# Changes to a minibinder against a plant helical-domain protein

The target was the bifunctional inhibitor/plant lipid transfer protein/seed storage helical domain-containing protein from Mesangiospermae.

Target sequence: MKMMMRGIMGWMVVMMMMMSYGVEVASAQLSNAQCHEERRIGLNACKPVLIGMPPSAACCQRVRVTHVQCVCQAITPKLAAYIDLKRAIPLIQGCGRRVPRHFKCGSITTP

Starting binder: PEEESEAGQEFLEDVREVLREEIREMLRRNPRGLSPEDIRRLARGLGDLIAMNLFAAQQQQQQ

Modelled complex:
Amino acid sequence: MKMMMRGIMGWMVVMMMMMSYGVEVASAQLSNAQCHEERRIGLNACKPVLIGMPPSAACCQRVRVTHVQCVCQAITPKLAAYIDLKRAIPLIQGCGRRVPRHFKCGSITTP
Amino acid sequence: PEEESEAGQEFLEDVREVLREEIREMLRRNPRGLSPEDIRRLARGLGDLIAMNLFAAQQQQQQ
């Protein structure tokens, strides 16, 4: 490695890789696979909520950091039928995340 | 699926697996089965779980 990267060509390759890497890292667009992974991580972190336990610190962290585009594209009419906004909004706001009024996310709109 | 988005189908399947695992665990702890109240609690918890993970991403304000 070090011997191969000593010349001017090594520097140019490293600079090109760093510029390309930086651009890709700076991209805000997530792939479908990345979105699926974010949703899976959140489900696992928030699992105790299913049995009526309060959201854990890990659950609330996922609530605050997961990308909205990965989430709203998953809210179908079928899933929306399971959501009780009167219960959900206080839980989400209790994690430190604000839920705007009249916010449309997939098939649901907050009041 | 009747609705539509591939992302929604993937999430619903993940949710079903989480629910299935939890029901198995509850039955292990209580072999008599689930009471009607247990079922209502799970239904409410399921909606809360779905909502928390589907509204989790909105970061319009840090506080």

All structures and changes in binding described here were predicted by computation, and none was measured.

## Q60N

Q60N, in the binder's second helix, left predicted binding about the same. Neither amide side chain held a steady contact with the target, so shortening it probably mattered little. The starting design remained the template.

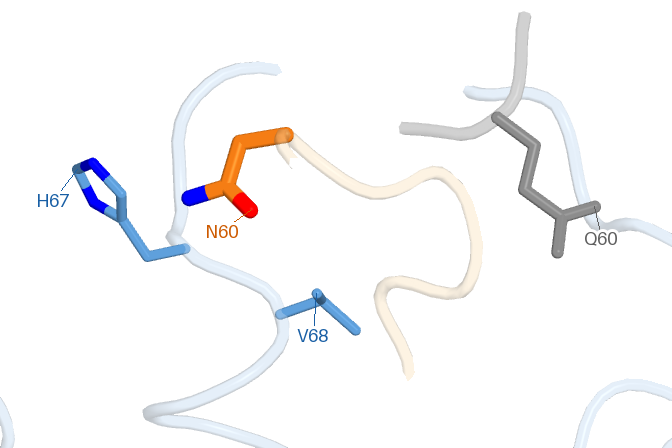
Q60N near target H67 and V68, with the old binder overlaid on the new pose (old side chain gray, new orange, target residues blue). Dashes in these pictures mark polar contacts in a single prediction; a bond that most other predictions lack is treated as absent in the text.

## M52I and F55L

With M52I and F55L in helix 2, the modelled interaction got stronger, and this mutant became the template. Residue 52 kept target P55 and V63 while exchanging L91 for C46 and C59. Residue 55 kept target I92 but left L85, I108 and T110 for I75 and C105. Compact, branched side chains may have fitted this nonpolar surface better, although neither change was tested alone.

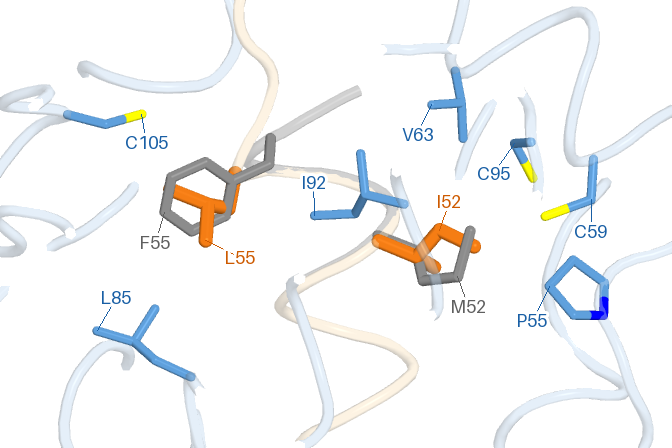
M52I and F55L among target P55, C59, V63, I92 and C105.

## E3N, R16M and A56G

The calculation favored E3N, R16M and A56G together, and all three were carried forward. In helix 1, M16 lay against target Y82, where arginine had found no steady partner. In helix 2, residue 56 only grazed the target as either alanine or glycine, and loop residue 3 stayed free. Methionine on an aromatic ring was a plausible gain, but glycine might also have let the helix settle closer.

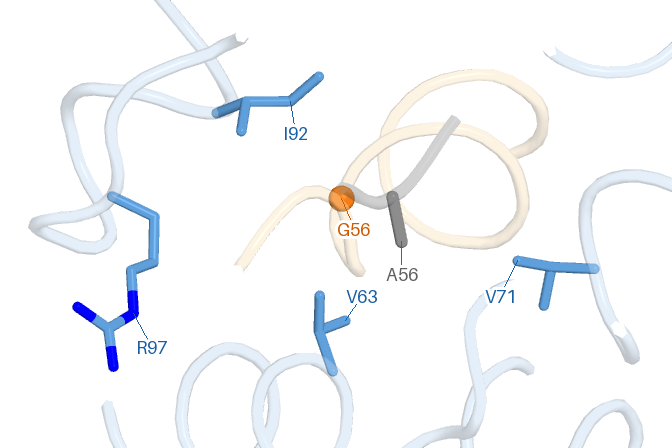
A56G beside target V63, V71, I92 and R97.

## R41Y and A51Y

The helix 2 mutant R41Y/A51Y was a far poorer predicted binder. In the template, R41 brushed target L50 and I51, while A51 nestled against target I83 and A88. The mutant could not be placed reliably, so its contacts were unknown. Crowding at the alanine site was one possible cause.

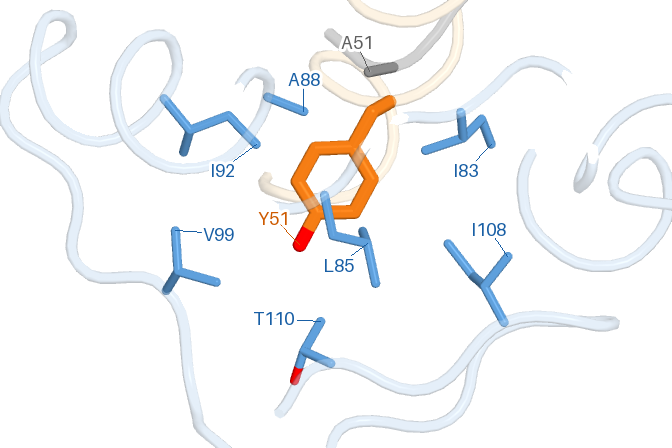
A51Y with target I83, L85, A88 and I92.

## E4L, L54Y and Q58L

Combining E4L, L54Y and Q58L made the modelled interaction much weaker. Loop residue 4 still met target Q73, and residue 54 in helix 2 still met V71, A74 and I75. Residue 58 kept target F103 but traded P100 for V68 and C105. Nearby, binder L49, I50 and L55 lost target V49, L79 and I75, respectively. The larger tyrosine may have displaced the helix, though its effect was not isolated.

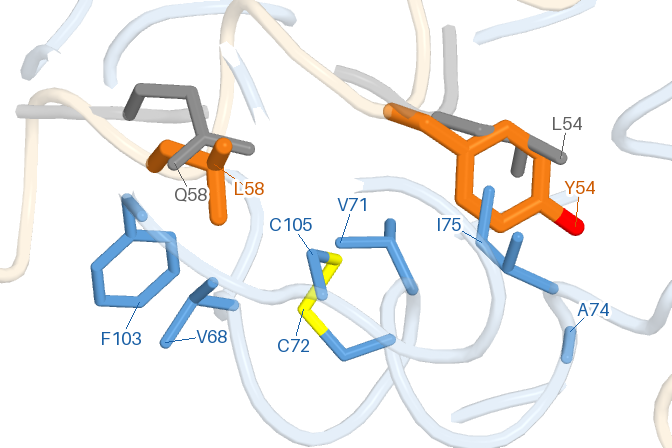
L54Y and Q58L near target V68, V71, A74, I75 and F103.

## G47F

G47F, in helix 2, was disfavored by the calculation. Glycine had only skimmed target Y82 and I83. The new ring rested on Y82, but binder L46 lost its own contact with that tyrosine, and binder A51 lost target I83. The added bulk apparently disturbed more useful packing than it supplied.

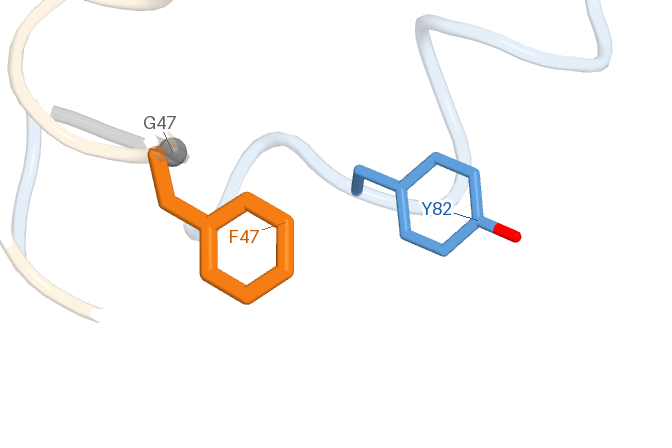
G47F beside target Y82.

## E10Q and D48W

The E10Q/D48W mutant was expected to be a much weaker binder. In helix 1, the salt bridge from E10 to target R39 became a hydrogen bond, with added packing on H36. In helix 2, W48 kept target L91 but gave up the aspartate's bridge to R87. The bridge from binder E21 to target K47 also vanished. Lost charge pairing was a likely cause, possibly compounded by the size of tryptophan.

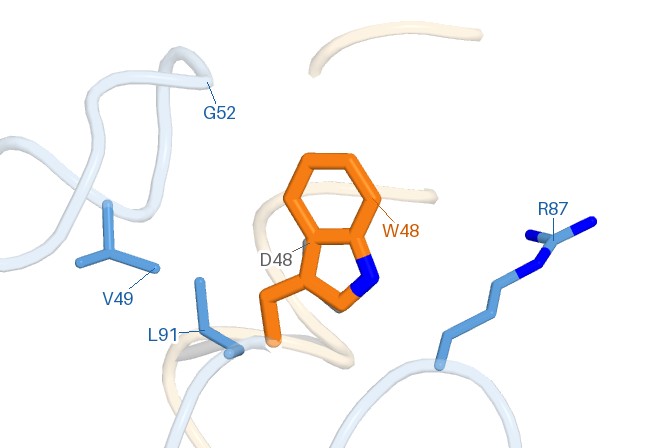
D48W with target V49, G52, R87 and L91.

## I52F

On its own, I52F was far inferior by the score. The ring on helix 2 retained target P55, L91 and I92 and reached C95, but lost C46. Binder L54 and L55 also parted from target A74 and C105. Both side chains being hydrophobic, the pocket seemed to select for size and shape.

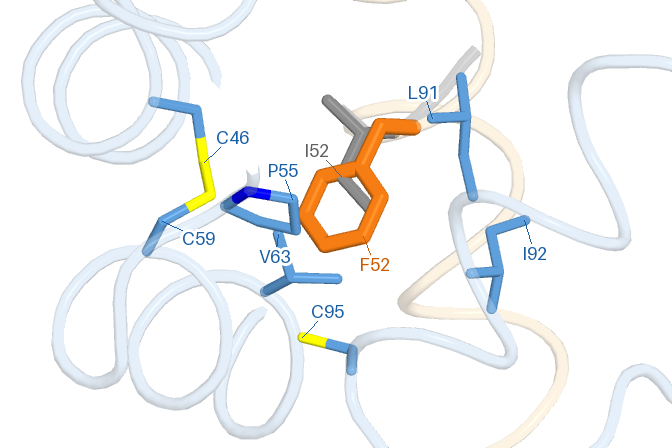
I52F among target C46, P55, L91, I92 and C95.

## E2Y and A57Y

E2Y with A57Y gave a poorer predicted binder. Loop residue 2 had no lasting partner before or after. In helix 2, A57 had sat against target T66 and V68, whereas tyrosine only grazed V63 and R97, and binder Q58 lost target P100. The ring probably could not fit where the methyl group had.

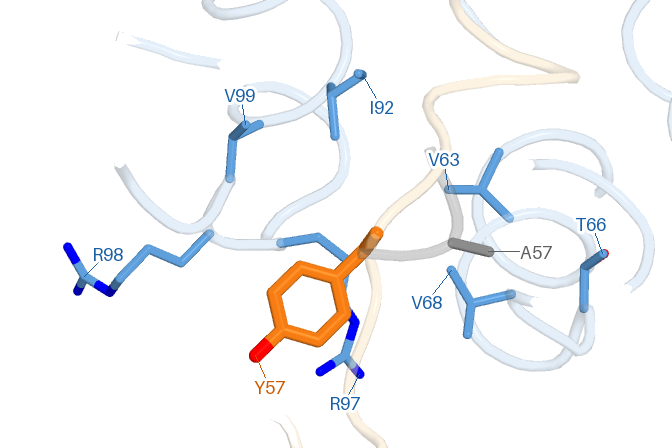
A57Y near target V63, T66, V68 and R97.

## A7D, N53Y and Q61E

The calculation strongly disfavored the combination of A7D, N53Y and Q61E. In helix 2, N53 had formed a hydrogen bond to the backbone of target L43; tyrosine lay against G42 and T66 instead. In helix 1, residue 7 kept target A74 but lost Q73, while residue 61 remained unengaged. Binder L54 and L55 also lost target A74 and I75. Replacing a fitted amide with a large ring could explain the result, but the new charge at position 7 might have contributed.

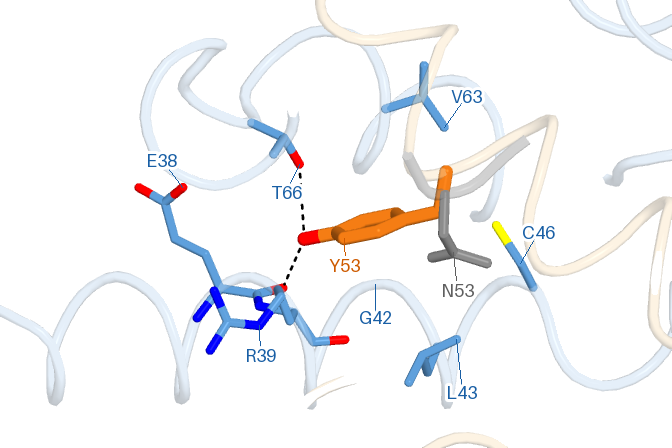
N53Y beside target G42, L43, C46 and T66.

## E2Y, G47L and L55I

The modelled interaction got weaker with E2Y, G47L and L55I. Y2, in the loop, gained target N32 and Q73. L47 met target Y82 while binder L46 lost it, as had happened with G47F. Residue 55 kept target I83 but moved from I75 and C105 to L85, I92 and I108. Either helix 2 change could have outweighed the added loop contacts.

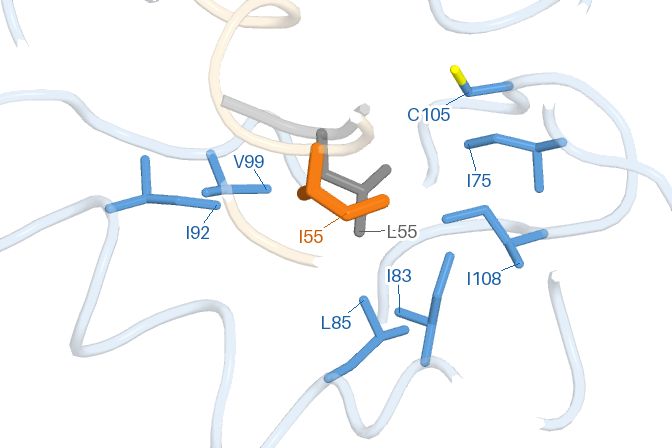
L55I among target I75, I83, L85, I92, C105 and I108.

## P1D

P1D made no appreciable difference to predicted binding and was not retained. Neither proline nor aspartate at the binder's N terminus engaged the target steadily. Binder Q58 lost target P100 without evident cost.

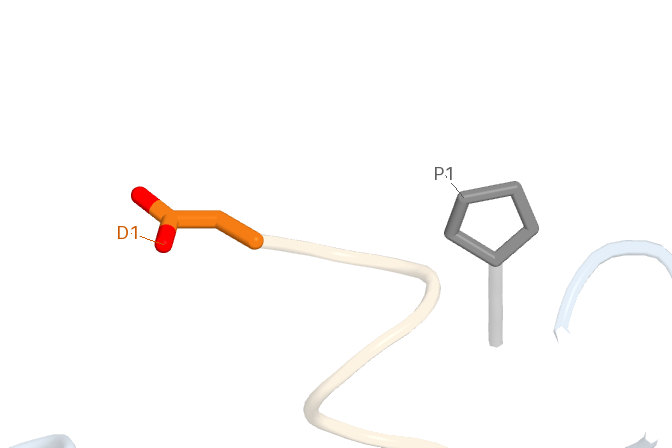
P1D, with the old binder overlaid on the new pose and no target residue near enough to draw.

## Q62A

Q62A, in the C-terminal loop, was about level by the score, so the template stood. Neither side chain had a stable partner. Elsewhere, binder L12 gained target Y82, and a salt bridge from binder D14 to target R40 appeared as that from binder E21 to target K47 disappeared, perhaps an even exchange.

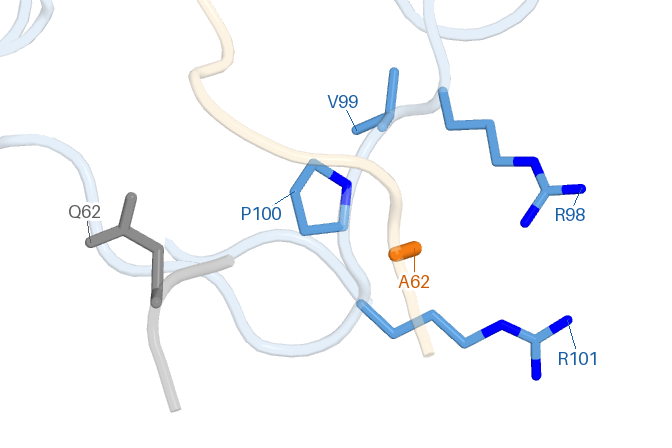
Q62A near target R98, V99, P100 and R101, with the old binder overlaid on the new pose.

## Q58I

Q58I produced a better predicted binder and entered the template. Near the end of helix 2, isoleucine kept glutamine's contacts with target P100 and F103 and added V99. Binder I52 also gained target V49, although binder L54 lost target A74. A hydrocarbon side chain presumably suited this nonpolar patch better than an amide. Leucine had been tried here only alongside two other changes, which may have masked a similar benefit.

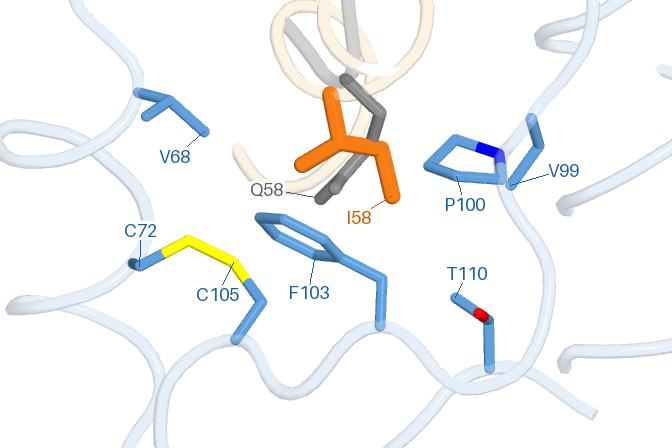
Q58I with target V99, P100, F103 and C105.

## S5T and L55I

The S5T/L55I mutant was expected to be a weaker binder. Loop residue 5 just brushed target T76 in both forms. Residue 55 kept target I83 and I92 and gained I108, but again lost I75 and C105, and binder I58 lost target V99. The repeated pattern suggested that branching next to the backbone fitted position 55 poorly, though L55I was never tested alone.

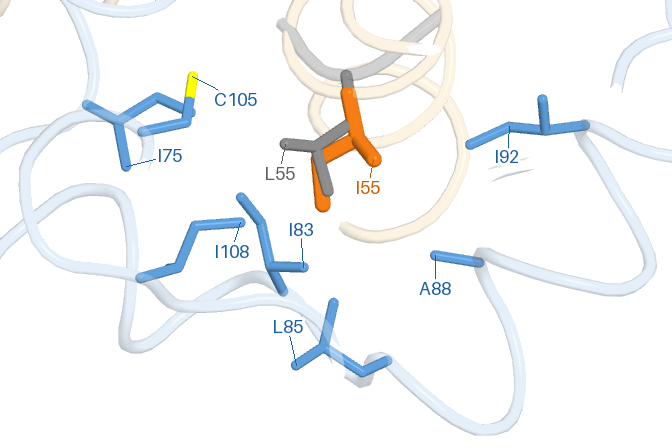
L55I beside target I75, I83, I92, C105 and I108.

## Q59S

Q59S strengthened the modelled interaction and was kept. At this late position in helix 2, glutamine had touched target I92 and R97 and formed a hydrogen bond to the R97 backbone. Serine gave up I92 but stayed against R97 with a backbone hydrogen bond, and binder L54 regained target A74. A smaller residue may have eased the seating of the helix, but the contacts did not clearly explain the gain.

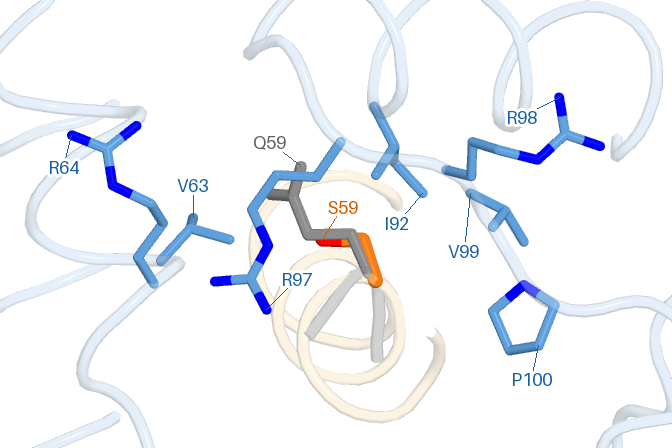
Q59S near target I92, R97, R98 and V99.

## The final design and the target's preferences

The Q59S mutant was the best design overall and a far better predicted binder than the start. It carried E3N, R16M, M52I, F55L, A56G, Q58I and Q59S.

Final binder: PENESEAGQEFLEDVMEVLREEIREMLRRNPRGLSPEDIRRLARGLGDLIAINLLGAISQQQQ

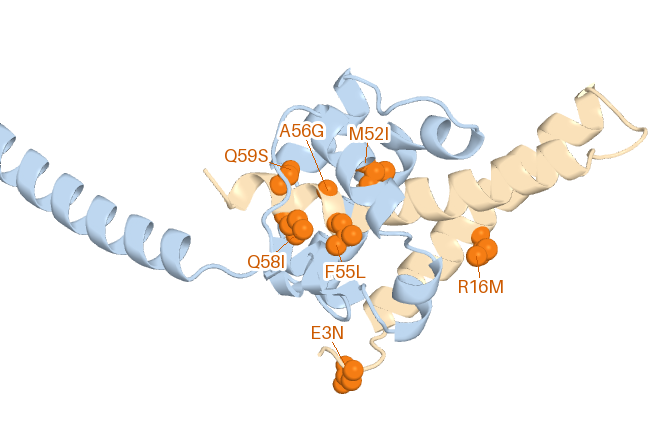
The final complex, with the target pale blue, the binder pale orange and side chains that differ from the start as orange spheres.

The predictions favored an aliphatic face on helix 2. Binder L49 and I52 covered target C46 and V49, binder I50 met target L79, Y82 and I83, binder L54 and L55 shared target I75, and binder I58 lay on target V99, P100 and F103. Helix 1 extended this nonpolar surface, with F11, L12, V15 and M16 spanning target L43, L79 and Y82.

The preferred polar arrangement paired acidic binder residues 10 and 48 with target R39 and R87, placed binder N53 at the backbone of target L43, and set binder S59 beside target R97. Small residues occupied binder positions 47, 51, 56 and 57, while single changes at 1, 60 and 62 mattered little.

The clearest things to avoid were phenylalanine at binder positions 47 and 52, each disfavored alone. Tyrosine at 51, 53, 54 or 57, isoleucine at 55 and removal of the two acids were disfavored only as parts of combined mutants. Overall, the calculation favored closely fitting side chains over added bulk.